# Fitting a helical minibinder to polcalcin Bet v 4

An oily surface bordered by charges poses two chemical problems at once. A binder has to cover the nonpolar side chains closely, and it has to meet the acids and bases around them without stranding a charge away from water. The site here, on the calcium-binding pollen allergen Bet v 4, is such a surface.

The target sequence: MADDHPQDKAERERIFKRFDANGDGKISAAELGEALKTLGSITPDEVKHMMAEIDTDGDGFISFQEFTDFGRANRGLLKDVAKIF

The starting 90-residue minibinder: SSKEAVEKLKKLLDELAEKFGDEAKDLFKTMKEIVEEIAEKGKEGVEENQDKADDTIDKLIEIIKNKEQKEELAALILYFMFLNYKIAKS

The two are predicted to dock like this:
Amino acid sequence: MADDHPQDKAERERIFKRFDANGDGKISAAELGEALKTLGSITPDEVKHMMAEIDTDGDGFISFQEFTDFGRANRGLLKDVAKIF
Amino acid sequence: SSKEAVEKLKKLLDELAEKFGDEAKDLFKTMKEIVEEIAEKGKEGVEENQDKADDTIDKLIEIIKNKEQKEELAALILYFMFLNYKIAKS
Repeated sequence: MADDHPQDKAERERIFKRFDANGDGKISAAELGEALKTLGSITPDEVKHMMAEIDTDGDGFISFQEFTDFGRANRGLLKDVAKIF
Repeated sequence: SSKEAVEKLKKLLDELAEKFGDEAKDLFKTMKEIVEEIAEKGKEGVEENQDKADDTIDKLIEIIKNKEQKEELAALILYFMFLNYKIAKS
């Protein structure tokens, strides 16, 4: 796990906060669903499946650590998402 | 499953290719080819295609100027990241 560089962490925090609309330090299925809603063809079941894959402790939310693990699989792409936000 | 995610992402790419005009269409086709290679090769496909996917998405970001289209692109990138994460975790 070699991506604890402060700049990379700051980018992950900014993106995470964009989805954490109520500021409670977690991303809910509803918040993820809102982010994906613009694609139009993503169903609630598909959002649920995405949540289940990212939510490793099964609490129904995505923590910052779970989001960090998600981002590690996609280091270059996370920077691309940051360019849009 | 990974197969379900692959098929959904390919469908999303086809939909966006039709919406975003001729300049973006070839880039979405390149993304679809990347997704197909990932489906075939699994973890190795994800690793081998990191740079190509990043380059392709950078070009899409440069072309797409409309806020609503940028939001659609962000959602597509998130779903692609989900596929890669799902495969990397397996």

The binder lays its fourth helix across the site, flanked by helices 1 and 3. Nothing here has been made or measured: every structure and every effect on binding is a prediction. Each mutant carries several swaps in the binder and is compared with the incumbent, the best design so far. Residues belong to the binder unless marked as the target's.

## E4S, K70Q and N84A

Glu4 has no lasting contact, Lys70 grazes target Ile84, and Asn84 hydrogen-bonds to target Asn74. Swapping all three is predicted to be damaging, and the binder finds no dependable placement. Alanine cannot make asparagine's side-chain bond, which makes N84A a plausible suspect.

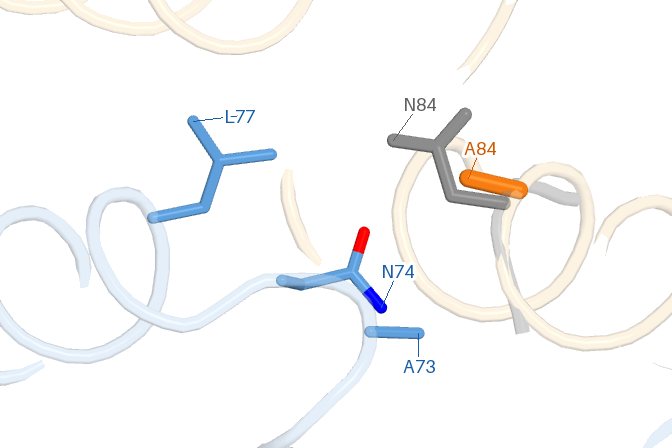
N84A near target Ala73, Asn74 and Leu77, with the old side chain gray, the new one orange and target residues blue. In every panel, a dashed line is a polar contact in that particular model; only those that persist from model to model count as bonds in the text.

## L78W, N84I and A88Y

Leu78 rests on target Phe19, Asn84 bonds to target Asn74, and Ala88 skims target Ala73. This mutant is also predicted to be damaging. Trp78 extends to target Leu36, Phe67, Phe70 and Val81, and both Ile84 and Tyr88 meet target Ala73. The added packing may not repay the lost hydrogen bond, or tryptophan may be too bulky.

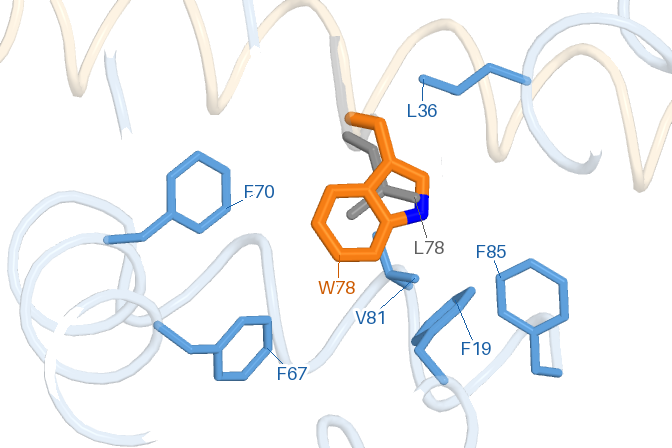
L78W among target Phe19, Leu36, Phe67, Phe70, Val81 and Phe85.

## E71T and L78Y

Glu71 only brushes target Thr38, while Leu78 sits against target Phe19. The prediction is severely damaging, with no trustworthy binding geometry. Tyrosine may be carrying its hydroxyl into an oily pocket, where it would give up water without finding a partner.

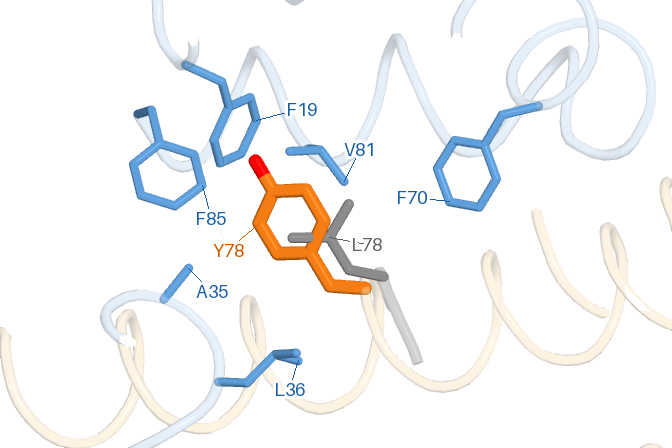
L78Y with target Phe19, Leu36, Phe70 and Val81.

## E71A, M81D and F82M

Glu71 is peripheral, but Met81 nestles among target Phe70, Asn74, Leu77 and Leu78, and Phe82 covers target Met50 and Glu53. Together the swaps are predicted to be very damaging, leaving the complex uncertain. Burying aspartate's charge in methionine's greasy seat is the likeliest cost.

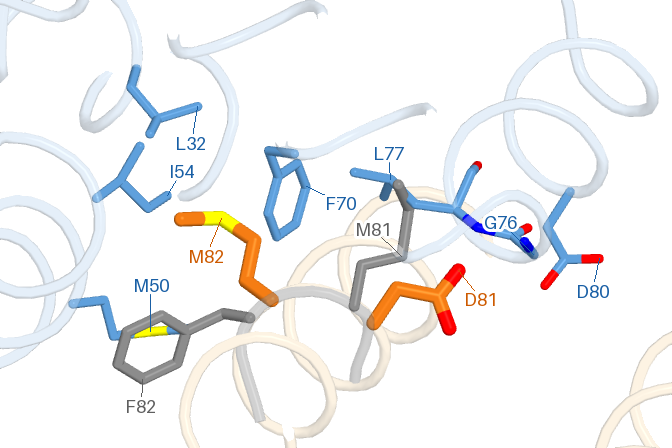
M81D and F82M with target Met50, Ile54, Phe70 and Leu77.

## A75G, L78E, F80P and K86E

Ala75 touches target Leu36 and Leu39, Leu78 target Phe19, and Phe80 target Leu77. Lys86 forms a salt bridge with target Glu53. This set is predicted to be heavily damaging, and no credible complex emerges. Any swap could be responsible: glycine and proline destabilize helices, Glu78 brings charge to a nonpolar patch, and Glu86 would face another acid.

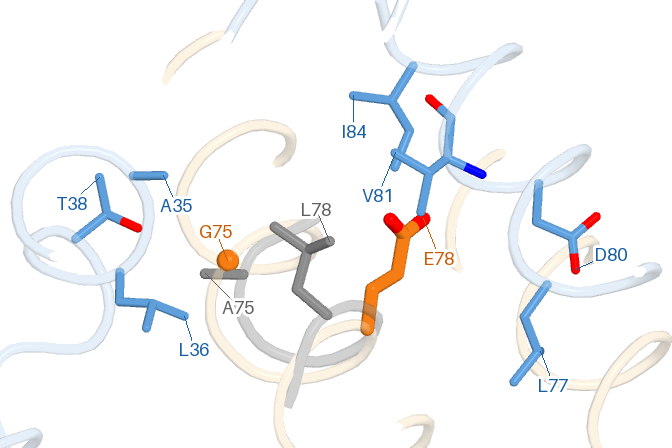
L78E and A75G with target Ala35, Leu36, Thr38 and Val81.

## L73A and A75S

Leu73 leans on target Ile84, and Ala75 tucks against target Leu36 and Leu39. The pair is predicted to be damaging. Ser75 keeps that packing and adds hydrogen bonds to target Thr38 and the backbone of target Ala35. However, Ala73 loses its contact, and Lys89 loses its salt bridge to target Glu53. The new bonds apparently fail to compensate.

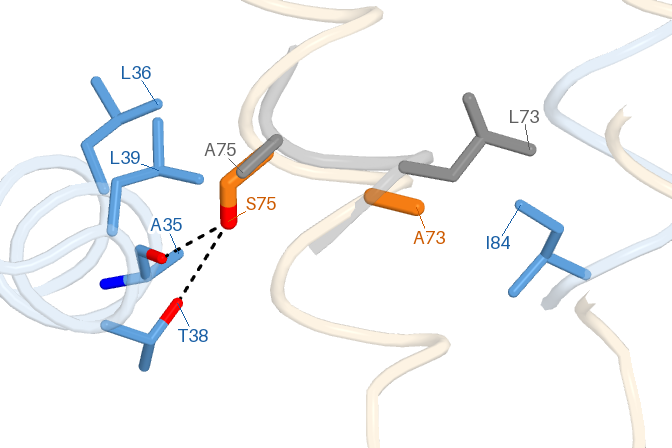
A75S and L73A with target Ala35, Leu36, Thr38, Leu39 and Ile84.

## E72M and L78F

Glu72 lies against target Thr38, and Leu78 against target Phe19. These swaps are predicted to be advantageous, and the mutant becomes the incumbent. Met72 reaches target Leu39 as well, while Phe78 contacts target Ile15, Phe19, Phe67, Phe70 and Val81. Its ring probably fills the pocket better than leucine, without tryptophan's bulk or tyrosine's hydroxyl, though Met72 may share the credit.

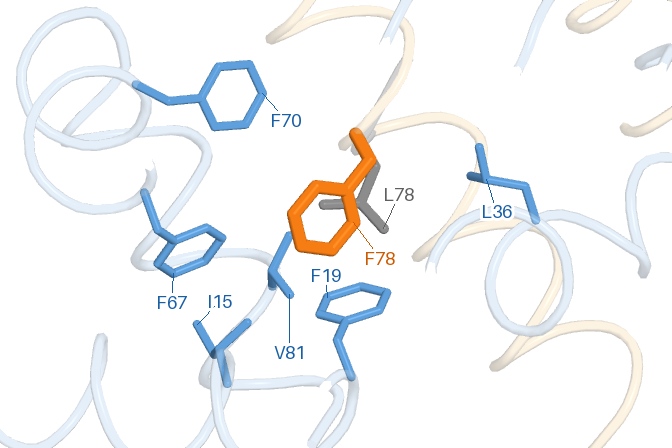
L78F among target Ile15, Phe19, Phe67, Phe70 and Val81.

## E7N, L9A, D54K and K70L

Glu7 and Leu9 make no steady contact. In the incumbent, Asp54 touches target Gly76 and sits near the like-charged target Asp80, while Lys70 rests on target Ile84. The combination is predicted to be advantageous, so all four swaps carry forward.

Lys54 touches target Gly76 and Lys79, and Leu70 gives target Ile84 a nonpolar partner. Elsewhere, Phe78 gains target Phe85, and Gln50 bonds to the backbone of target Ala73. Removing the repulsion between acids may help, although Lys54 now lies near positive target Lys83.

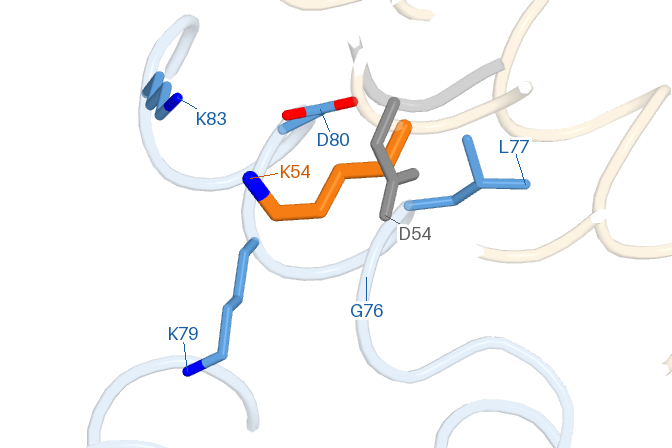
D54K beside target Gly76, Lys79, Asp80 and Lys83.

## E15M and D58L

Glu15 hydrogen-bonds to target Ser41. Asp58 pairs with target Lys83, despite lying near target Asp80. Making both nonpolar is predicted to be strongly damaging. Met15 finds target Leu39 and Leu58 finds target Asp80 and Val81, but both polar links vanish, and helix 1 loses packing through Leu12 and Leu16. These border positions seem to need polar partners more than extra grease.

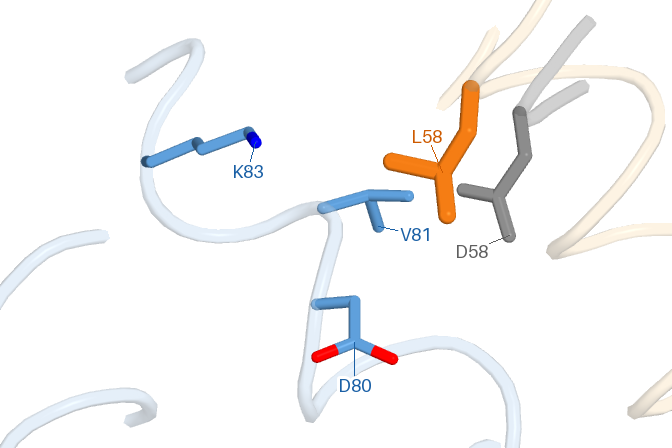
D58L beside target Asp80, Val81 and Lys83.

## K86D and K89G

Both lysines form salt bridges with target Glu53, and Lys89 also bonds to its backbone. Replacing them is predicted to be very damaging. Asp86 puts a negative charge beside that glutamate, and Gly89 holds nothing. Phe82 gains nonpolar neighbors, but trading attraction for repulsion likely outweighs them.

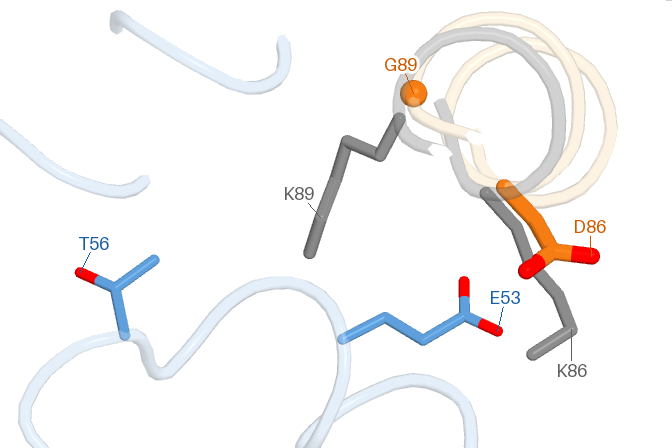
K86D and K89G near target Glu53 and Thr56.

## A5P, Q50K and Q69Y

Ala5 and Gln69 have no regular target partner, while Gln50 bonds to the backbone of target Ala73. The three swaps are predicted to be advantageous, giving a new incumbent. None of the new residues steadily touches the target, and a little packing is lost elsewhere, so the contacts do not explain the gain.

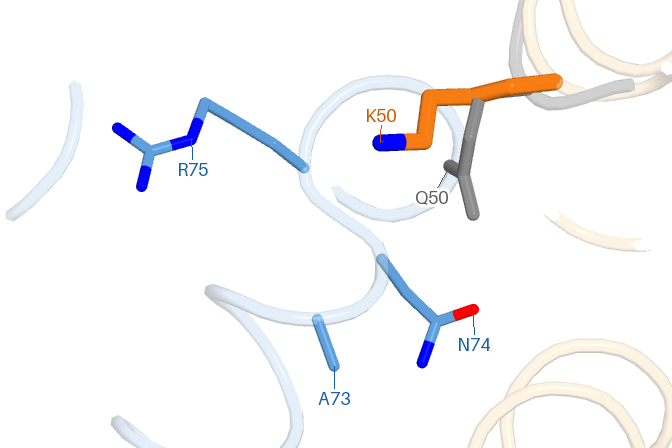
Q50K near target Ala73, Asn74 and Arg75.

## L76K and F78Y

Leu76 just reaches target Leu39, and Phe78 occupies the aromatic pocket around target Phe19. For this pair the prediction is severely damaging, with no reliable docking. An unpartnered tyrosine hydroxyl is again a suspect, but lysine's charge near target Leu39 could also hurt.

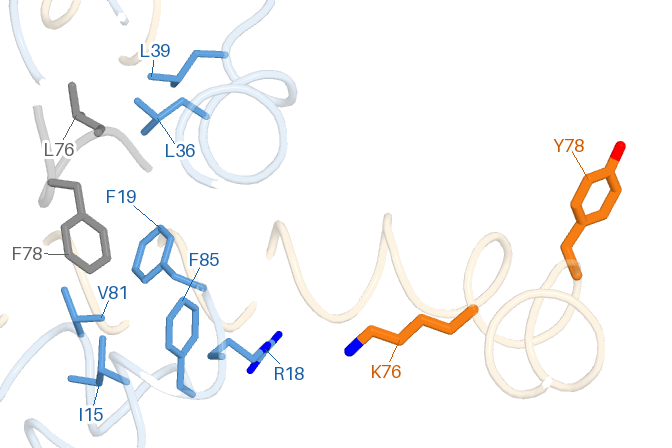
F78Y and L76K with target Ile15, Phe19, Leu39, Val81 and Phe85.

## K8H, M72N and K89N

Lys8 bonds to target Ser41, lies along target Ile42 and pairs with target Glu46. Met72 touches target Thr38, and Lys89 holds target Glu53. The mutant is predicted to be damaging. His8 merely rests on target Glu46, and Asn89 loses contact. Asn72 gains a hydrogen bond to target Thr38, probably too little to replace the lysines' salt bridges.

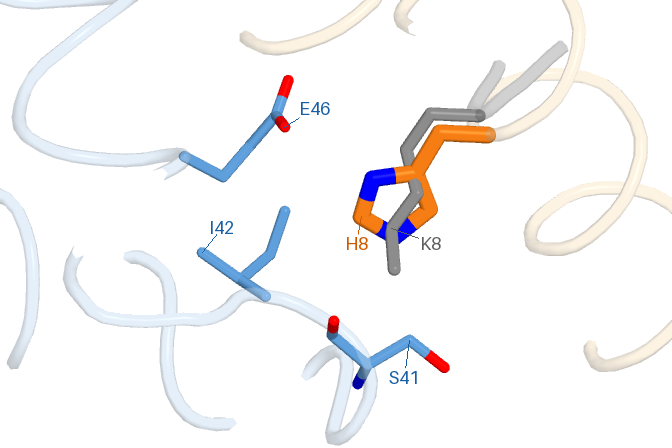
K8H beside target Ser41, Ile42 and Glu46.

## D58E, F78Y, N84D and K89F

Asp58 pairs with target Lys83, Phe78 fills the pocket, Asn84 bonds to target Asn74, and Lys89 pairs with target Glu53. Changing them all is predicted to be highly damaging, and the binder's position becomes uncertain. Tyrosine again enters the pocket, but the loss of Lys89's charge and a new acid at 84 are also plausible causes.

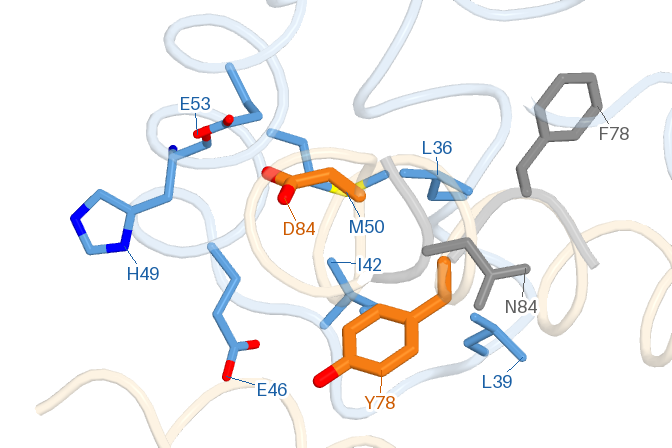
The mutant carrying F78Y and N84D, with target Leu36, Leu39, Ile42, Met50 and Glu53.

## L70R and F80R

Leu70 covers target Ile84, and Phe80 covers target Leu77. The arginines are predicted to be badly damaging, yielding no convincing complex. Earlier incumbents carried lysine at 70, so a positive charge can fit there. That points tentatively to the loss of Phe80's nonpolar face.

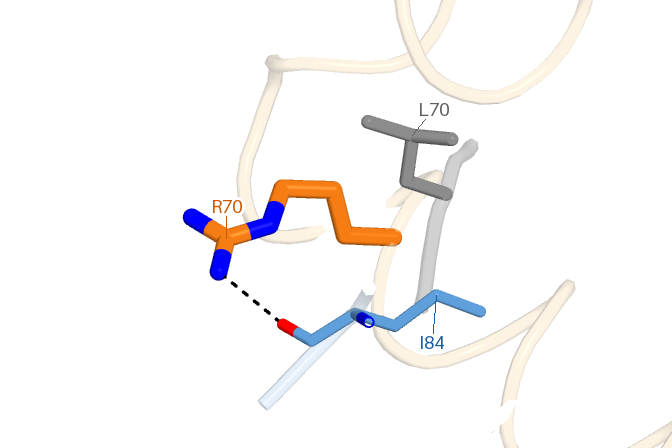
L70R beside target Ile84.

## E71I, M72E and L76I

Glu71 grazes target Arg18 and Thr38, Met72 rests on target Thr38, and Leu76 skims target Leu39. This trio is predicted to be damaging. Ile71 makes only glancing contact, Glu72 stays on target Thr38, and Ile76 settles on target Leu39. Meanwhile Leu12, Ala75 and Phe78 each lose some packing, perhaps because isoleucine's branching close to the backbone disturbs helix 4.

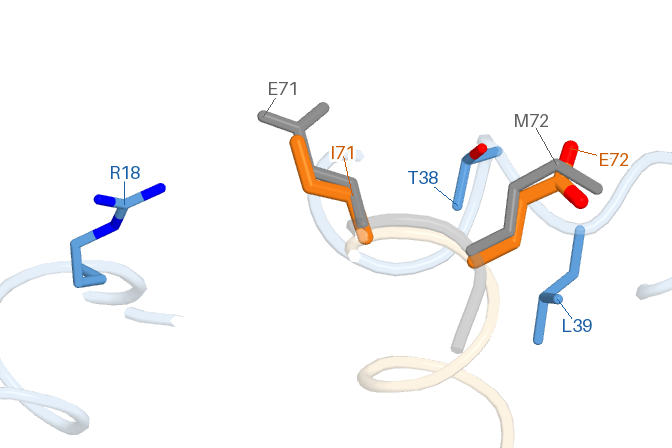
E71I and M72E near target Arg18, Thr38 and Leu39.

## The resulting design

The best design combines E72M and L78F; E7N, L9A, D54K and K70L; and A5P, Q50K and Q69Y.

Its sequence: SSKEPVNKAKKLLDELAEKFGDEAKDLFKTMKEIVEEIAEKGKEGVEENKDKAKDTIDKLIEIIKNKEYLEMLAALIFYFMFLNYKIAKS

It is predicted to be far better than the start, with a confidently modelled interface in which Lys54 forms a salt bridge with target Asp80.

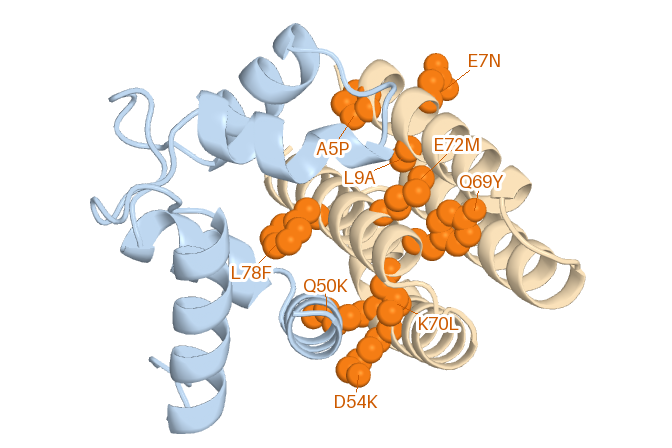
The final complex, with the target pale blue, the binder pale orange and side chains that differ from the start as orange spheres.

## What this target wants

The predictions favor a nonpolar face on helix 4, with phenylalanine at 78 in the pocket lined by target Ile15, Phe19, Phe67, Phe70, Val81 and Phe85. Around it, the modelled interface uses small Ala75 against target Leu36 and Leu39, Met72 on target Thr38, Met81 by target Phe70, and Phe82 over target Met50. Leu70 and Leu73 cover target Ile84, and Phe80 covers target Leu77.

At the border, they favor matched polar partners: Lys8 for target Glu46, Lys86 and Lys89 for target Glu53, Lys54 for target Asp80, and Asp58 for target Lys83. Glu15 and Asn84 supply hydrogen bonds to target Ser41 and Asn74.

No swap appears alone, so each preference is an inference. Still, the predictions argue against tyrosine at 78, charges at 78, 80 or 81, helix breakers within helix 4, and giving up the border's polar links for extra packing.